A phenylalanine on a loop, with a threonine and an arginine just along the chain, marks the binding site on this TfoX N-terminal domain-containing protein from Alphaproteobacteria. The site also holds a second loop phenylalanine, several methionines and a lysine-rich stretch near the C terminus.

Target sequence: MAYDEGHATVMREDLFAAGDLPGSEEKRMFGGLCFLSFGNMVCGVHKGGGMYRVGPDRYETALALPGVEELSFTGRPMKGLVEVDDDVLGNDDTRKALTDLAMAFAATLPPKPPKKPKPAKGTQRKSR

Starting minibinder, 76 residues: SEELRRMVEAVAEEFIEVLRREREEAILRYFDEEDRRVIREIIRLIREGREEEAKRLAKKYPHIIFHIYFQFGDFQ

Predicted structure:
């Protein structure tokens, strides 16, 4: 695995303590682990840290927290997404504040529709 | 670069579907003027039935593809 199981555990515990995610699922993606609410990504862990989806309205509030940075791709920030390193994931106050912001944004999102079967050679999609 | 290309290919179909189903303004609120111009052009190509051209244009802007995927994608 490319992510720290300990960080996944503390993030999972934060979500539970904050009231848990409705429609909760976990999914391994891109070498990391994503936490979902009704098919919508909320937060996750990867090698070297974690990410939180706080949305455009809570973005500046999240960035003001210690050690929280823009999540960039090819040098371009993705507004509404923030990232943290392992040290910040060890900071209980900052980590829990990010969880609250991400859950508040997730609560504004419509559930994803039921997933249609995809054409696939030889197998249906199933949890493995 | 090759890993980036594989990642882009993996999400390209869902990216196109997101652009079909979501209101344009709901997408554009996440982007600056430079990226908005590109997104509008991709949406126009999709509306004209020119999906392969839309994909080719989008692949020049992986930051747009992944940003939209993370904001609107179905992760189920």
């Amino acid at each position: 695995m490319a992510y720290d199981e300990g960080h996944a555990t503390v993030m999972r515990e934060d979500l539970f303590a904050a009231g848990d995610l409705p429609g909760s699922e976990e999914k391994r993606m891109f070498g990391g682990l994503c936490f979902l609410s009704f098919g919508n990504m909320v937060c996750g862990v990867h090698k070297g840290g974690g990410m939180y989806r706080v949305g455009p309205d809570r973005y500046e509030t999240a960035l003001a927290l210690p050690g929280v940075e823009e999540l960039s791709f090819t040098g371009r920030p993705m507004k509404g997404l923030v990232e943290v390193d392992d040290d910040v994931l060890g900071n209980d106050d900052t980590r829990k504040a990010l969880t609250d912001l991400a859950m508040a944004f997730a609560a504004t999102l419509p559930p994803k529709p039921p997933k249609k079967p995809k054409p696939a050679k030889g197998t249906q999609r199933k949890s493995r | 670069s090759e890993e980036l290309r594989r990642m882009v290919e993996a999400v390209a179909e869902e990216f196109i579907e997101v652009l079909r189903r979501e209101r344009e303004e709901a997408i554009l609120r996440y982007f600056d003027e430079e990226d908005r111009r590109v997104i509008r052009e991709i949406i126009r190509l999709i509306r004209e039935g020119r999906e392969e051209e839309a994909k080719r244009l989008a692949k020049k802007y992986p930051h747009i593809i992944f940003h939209i995927y993370f904001q609107f994608g179905d992760f189920q």

All structures and outcomes here are computed, with each verdict coming from a predicted interface and none from an experiment.

The landmark is target Phe73, initially covered by binder Leu4, Pro62, His63 and Phe66. Binder Phe70 and Phe75 lie against the target's methionines, and the binder's tail reaches its lysines. Each mutant is made from and compared with the template, meaning the best design so far.

Asparagine in place of Gln71, in the binder's fifth helix, gives a predicted gain. The shorter amide keeps a hydrogen bond to target Arg53 and packs against it, while giving up the bond to the backbone of target Lys79. New packing appears at target Phe30 and Thr74, so the benefit may come from a small reseating of the binder. This mutant becomes the template.

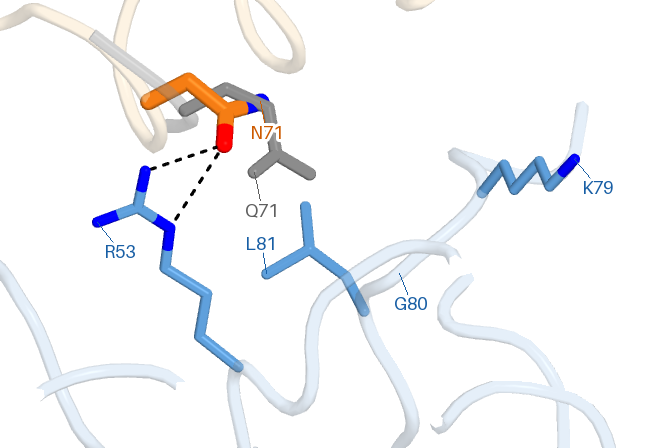
Asparagine (orange) in place of binder Gln71 (gray), with target Arg53, Lys79, Gly80 and Leu81 in blue. Dashes in these pictures mark polar contacts in a single prediction; a bond that most other predictions lack is treated as absent in the text.

With phenylalanine in place of Val11 and aspartate in place of Asn71, predicted binding is weaker. Position 11, in the first helix, still touches target Phe30. The aspartate makes a salt bridge with target Arg53, but binder Phe75 loses target Met41. The new charge pair is not enough, and neither replacement can be blamed alone.

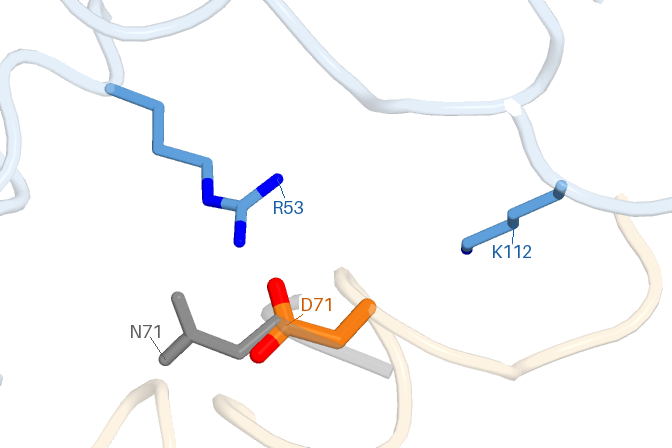
Aspartate in place of binder Asn71, with target Arg53 and Lys112.

Histidine in place of Tyr30, together with proline in place of Phe75, brings a large predicted loss. The mutant cannot be placed reliably on the target. The tyrosine only grazes target Arg53 and Phe105, whereas the phenylalanine rests on target Met29, Leu36 and Met41, making its removal the likelier cause.

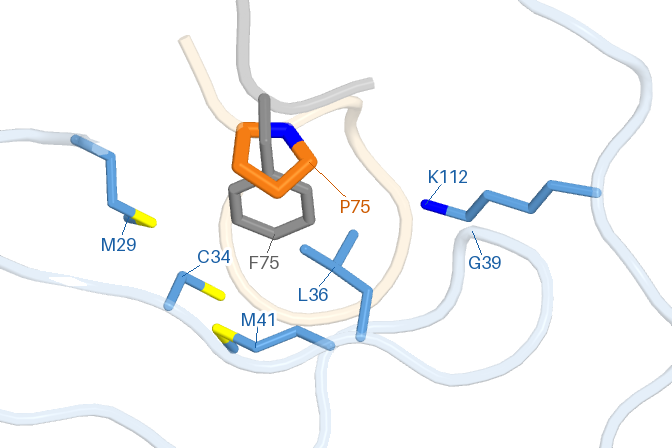
Proline in place of binder Phe75, with target Met29, Cys34, Leu36 and Met41.

Glutamate in place of Asp32 and tyrosine in place of Asp35 are together predicted to impair binding. Loop position 32 has no lasting contact either way. In the third helix, position 35 trades a salt bridge with target Arg76 for a hydrogen bond, and binder Leu4 leaves target Phe73 and Thr74. Either change in contacts could contribute.

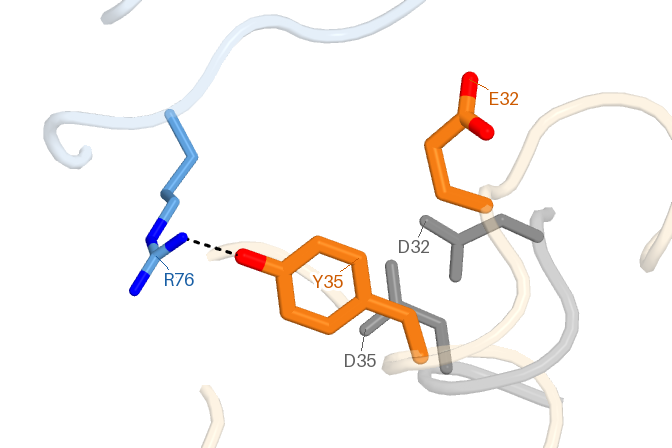
Tyrosine in place of binder Asp35 and glutamate in place of Asp32, with target Arg76.

Predicted affinity falls sharply with serine in place of Leu4. The leucine, in the first helix, lies against target Phe73 and Thr74, and the mutant has no dependable modelled position. A small hydroxyl side chain probably offers too little nonpolar surface to cover the ring.

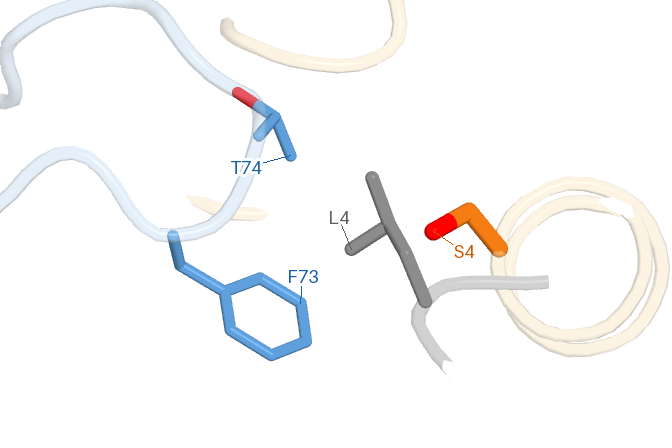
Serine in place of binder Leu4, with target Phe73 and Thr74.

Tryptophan in place of Gly73, where the binder's tail begins, is predicted to diminish binding greatly. The glycine's backbone hydrogen bonds to target Lys112, while the tryptophan merely brushes that lysine and target Gly39. The tail may need a backbone shape that glycine adopts easily.

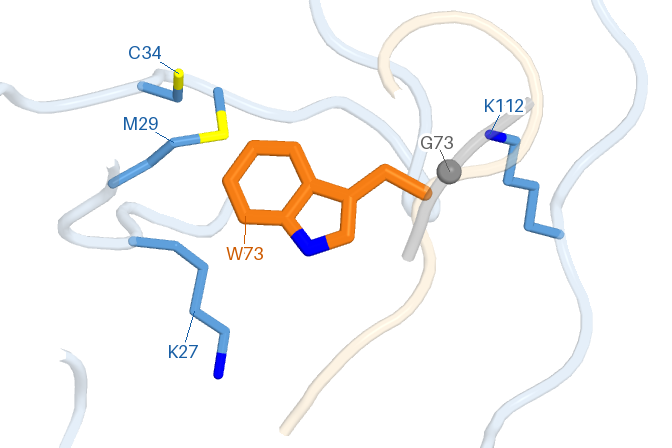
Tryptophan in place of binder Gly73, with target Lys27, Met29, Cys34 and Lys112.

Pairing phenylalanine in place of Leu4 with leucine in place of Val11 yields a predicted loss. Position 4 still meets target Phe73 and Thr74, but position 11 loses target Phe30, and binder Met7 loses target Phe73. Added bulk at either position may shift the first helix.

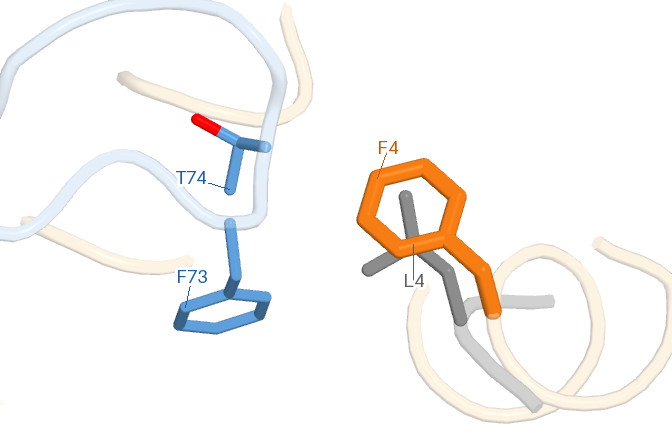
Phenylalanine in place of binder Leu4, with target Phe73 and Thr74.

Isoleucine in place of Met7 makes predicted binding much weaker. The methionine reaches from the first helix to both target Phe30 and Phe73, and without it no trustworthy complex emerges. Its long, flexible chain plausibly fits where a shorter, branched one cannot, although both are hydrophobic.

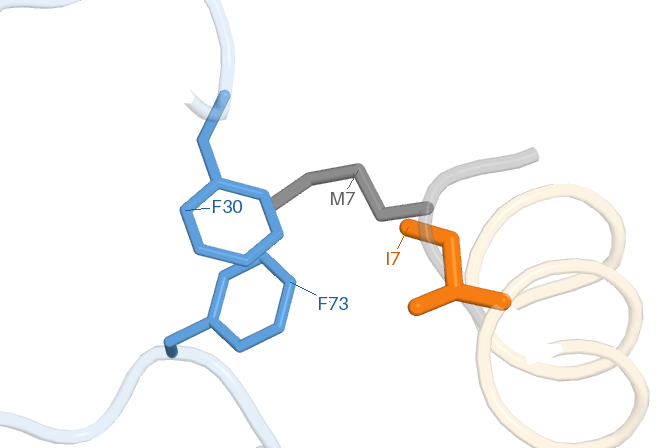
Isoleucine in place of binder Met7, with target Phe30 and Phe73.

Predicted affinity falls with arginine in place of Glu34 and methionine in place of Gln76. The new arginine, in the third helix, puts positive charge near target Arg76, while the binder's terminal residue packs against target Lys115 as before. Repulsion is a reasonable explanation, though the two replacements are not separated.

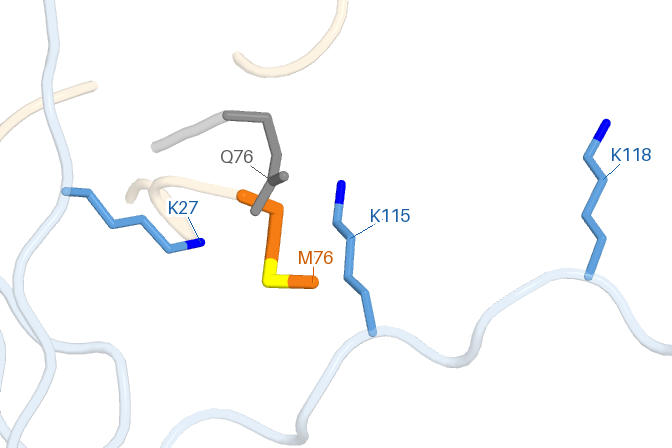
Methionine in place of binder Gln76, with target Lys27, Lys115 and Lys118.

Leucine in place of Phe66, in the fifth helix, is predicted to improve binding. It keeps contact with target Phe73 and Thr74 and releases target Phe30, which binder Phe70 takes up. Binder Arg29 also gains packing on target Pro56 and a salt bridge with target Asp57. The smaller side chain may let its neighbours settle better, and it is carried forward.

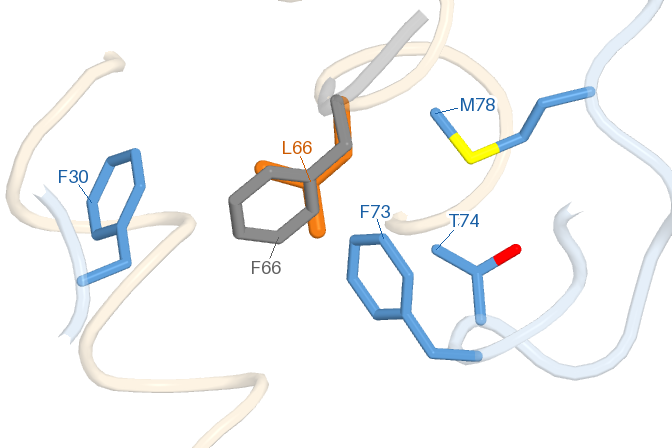
Leucine in place of binder Phe66, with target Phe30, Phe73, Thr74 and Met78.

A predicted loss follows from glutamate in place of Val11. The valine's light touch on target Phe30 disappears, and binder Leu4, Met7 and Leu66 each lose some packing on the target's Phe73 loop. A charge seems poorly suited to the edge of this nonpolar cluster.

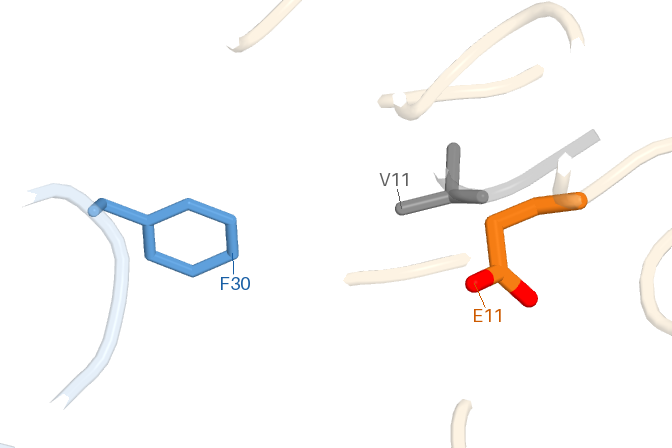
Glutamate in place of binder Val11, with target Phe30.

With tryptophan in place of Glu22, in a binder loop, predicted affinity drops steeply. The glutamate only skims target Lys112, and the tryptophan finds no stable partner. Binder Phe75 also loses its backbone hydrogen bond with target Gly39. Removing an acid near the lysines may matter, but the direct contacts do not explain so large an effect.

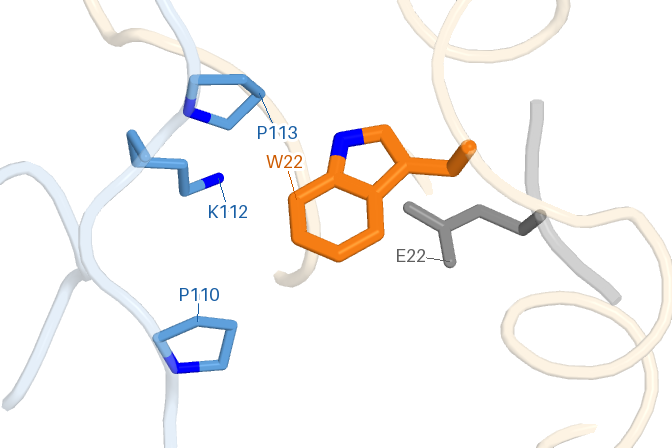
Tryptophan in place of binder Glu22, with target Pro110, Lys112 and Pro113.

Aspartate in place of Gln76 is predicted to impair binding. The terminal glutamine hydrogen bonds to the backbone of target Pro113 and, through its own backbone, to target Lys27 and Lys115. Aspartate retains only packing on Lys115. Even beside lysines, reach and a hydrogen bond donor appear more useful than extra negative charge.

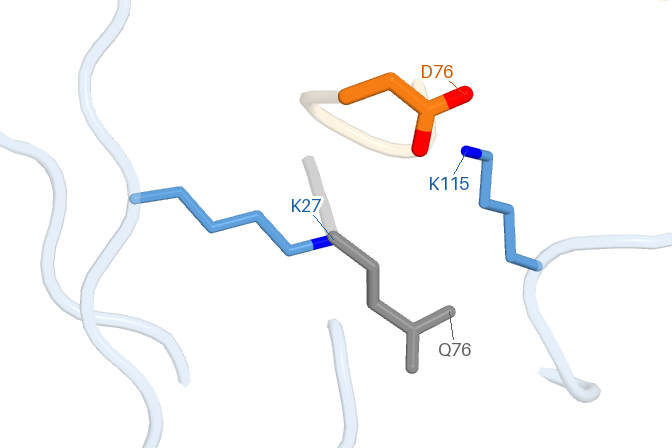
Aspartate in place of binder Gln76, with the old binder laid onto the new pose beside target Lys27 and Lys115.

Predicted affinity rises with isoleucine in place of Leu4 and asparagine in place of Asp74. The isoleucine holds target Phe73 but lets go of target Thr74. In the tail, where aspartate only packs against target Lys112, asparagine adds packing on target Lys115, a backbone hydrogen bond to it, and a bond to the backbone of target Pro113. The amide is the more apparent source of the gain, but neither replacement is tested alone. Both enter the template.

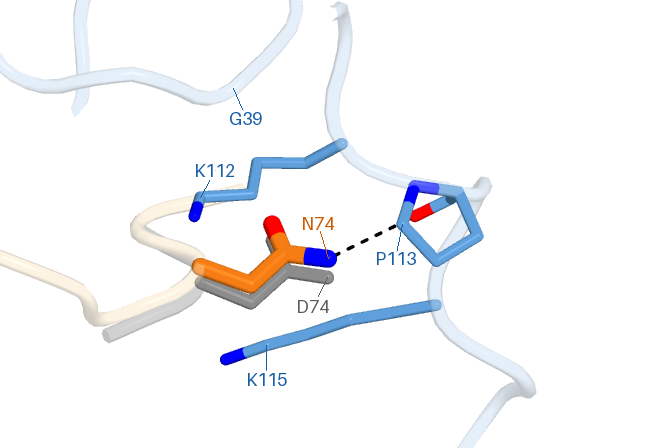
Asparagine in place of binder Asp74, with target Gly39, Lys112, Pro113 and Lys115.

Tyrosine in place of Asn71, combined with threonine in place of Gln76, leaves predicted binding far weaker. The tyrosine spreads over target Arg53, Gly80, Leu81 and Phe105, yet binder Arg29 and Tyr30 lose contacts, and the threonine lacks the glutamine's hold on target Lys27 and Gly39. The ring may displace the second helix, the tail may loosen, or both.

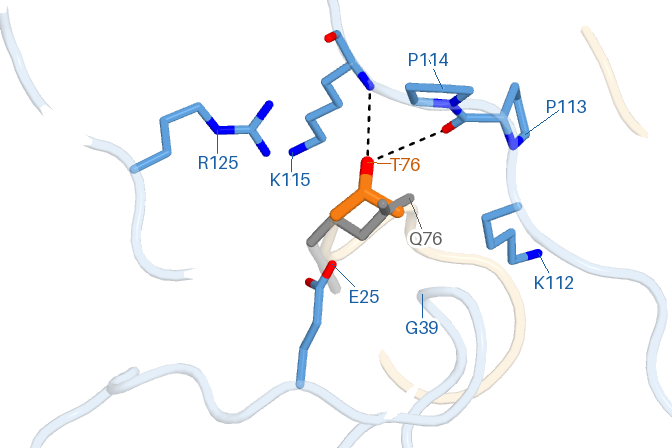
Threonine in place of binder Gln76, with target Gly39, Lys112, Pro113 and Lys115.

Threonine in place of Phe75 causes a large predicted loss. The ring spans target Met29, Cys34, Leu36 and Met41, with its backbone bonded to target Gly39. Threonine reaches only Met29, and neighbouring binder Gln76 loses contacts too. This suggests that a large hydrophobic group here anchors the tail.

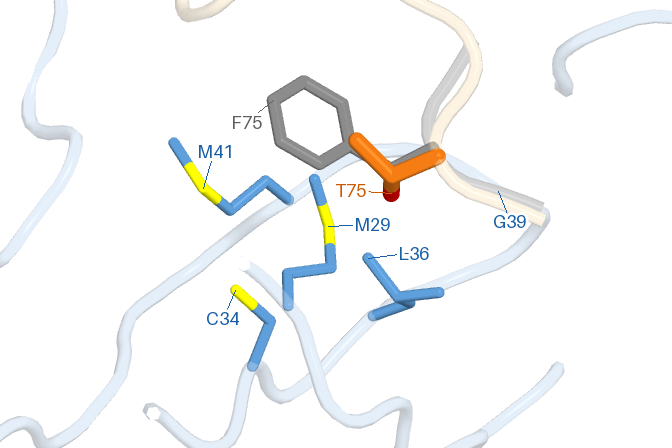
Threonine in place of binder Phe75, with target Met29, Cys34, Leu36, Gly39 and Met41.

Tyrosine in place of Glu14, in the first helix, is predicted to diminish binding severely. A salt bridge with target Lys115 gives way to a hydrogen bond and packing. The lysine stays in contact, so the lost charge is the probable cost.

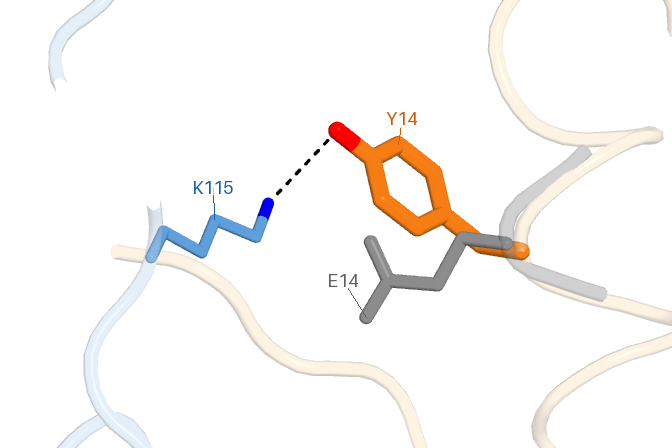
Tyrosine in place of binder Glu14, with target Lys115.

Histidine in place of Glu3 leaves predicted binding essentially unchanged. The glutamate, near the binder's N terminus, has no persistent contact, while the histidine leans on target Phe30. The added contact brings no evident benefit, and the template keeps Glu3.

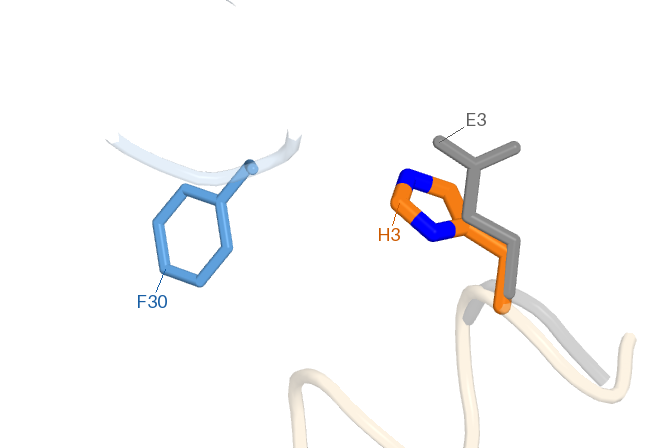
Histidine in place of binder Glu3, with target Phe30.

With glutamine in place of both Asn71 and Gly73, predicted affinity falls a long way. Position 71 still hydrogen bonds to target Arg53 but loses target Lys79 and Leu81, and binder Arg29 parts from target Pro56 and Asp57. Position 73 stays at the margin of target Gly39 and Lys112. Both replacements could contribute, given the earlier single changes at these positions.

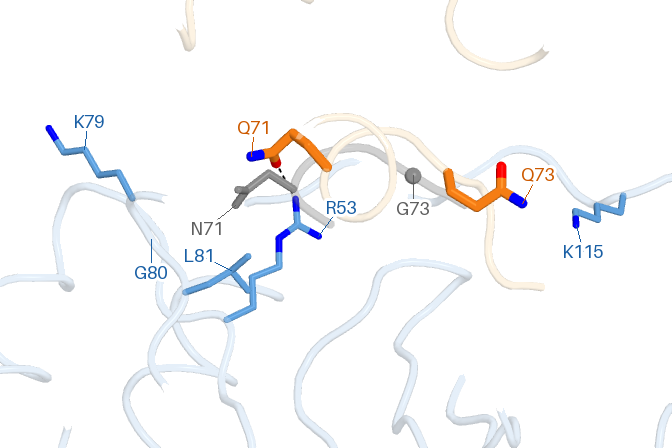
Glutamine in place of binder Asn71 and Gly73, with target Arg53, Lys79, Gly80, Leu81 and Lys115.

The best design overall carries isoleucine in place of Leu4, leucine in place of Phe66, and asparagine in place of both Gln71 and Asp74. Its predicted binding is far stronger than the starting design's, and its interface is modelled with confidence.

Final sequence: SEEIRRMVEAVAEEFIEVLRREREEAILRYFDEEDRRVIREIIRLIREGREEEAKRLAKKYPHIILHIYFNFGNFQ

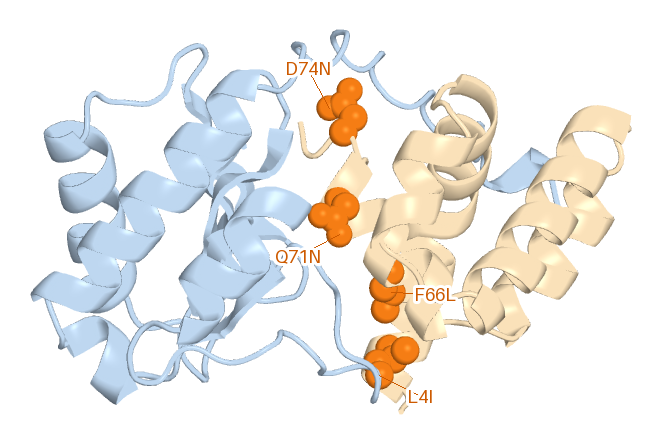
The whole final complex, with the target in pale blue, the binder in pale orange and the side chains that differ from the start as orange spheres.

The predictions favor a binder that covers two hydrophobic areas. Around target Phe30 and Phe73, they prefer leucine or isoleucine at binder position 4, methionine at 7, a small nonpolar valine at 11, and leucine over phenylalanine at 66. Against target Met29, Cys34, Leu36 and Met41, they prefer the large ring of binder Phe75. Binder Phe70 links the two areas, though no mutant tests it.

Around that core, the favored binder has acids at 14 and 35, facing target Lys115 and Arg76, and keeps Glu22. It offers Asn71 to target Arg53, begins its tail with Gly73, and uses the amides of Asn74 and Gln76 to bond with the backbone of target Pro113. The preferences at 35 and 74 rest on paired replacements. The predictions argue against polar side chains at binder positions 4 and 11, branching at 7, bulk at 73, a small residue at 75, positive charge near target Arg76, and trading an existing salt bridge for a neutral contact.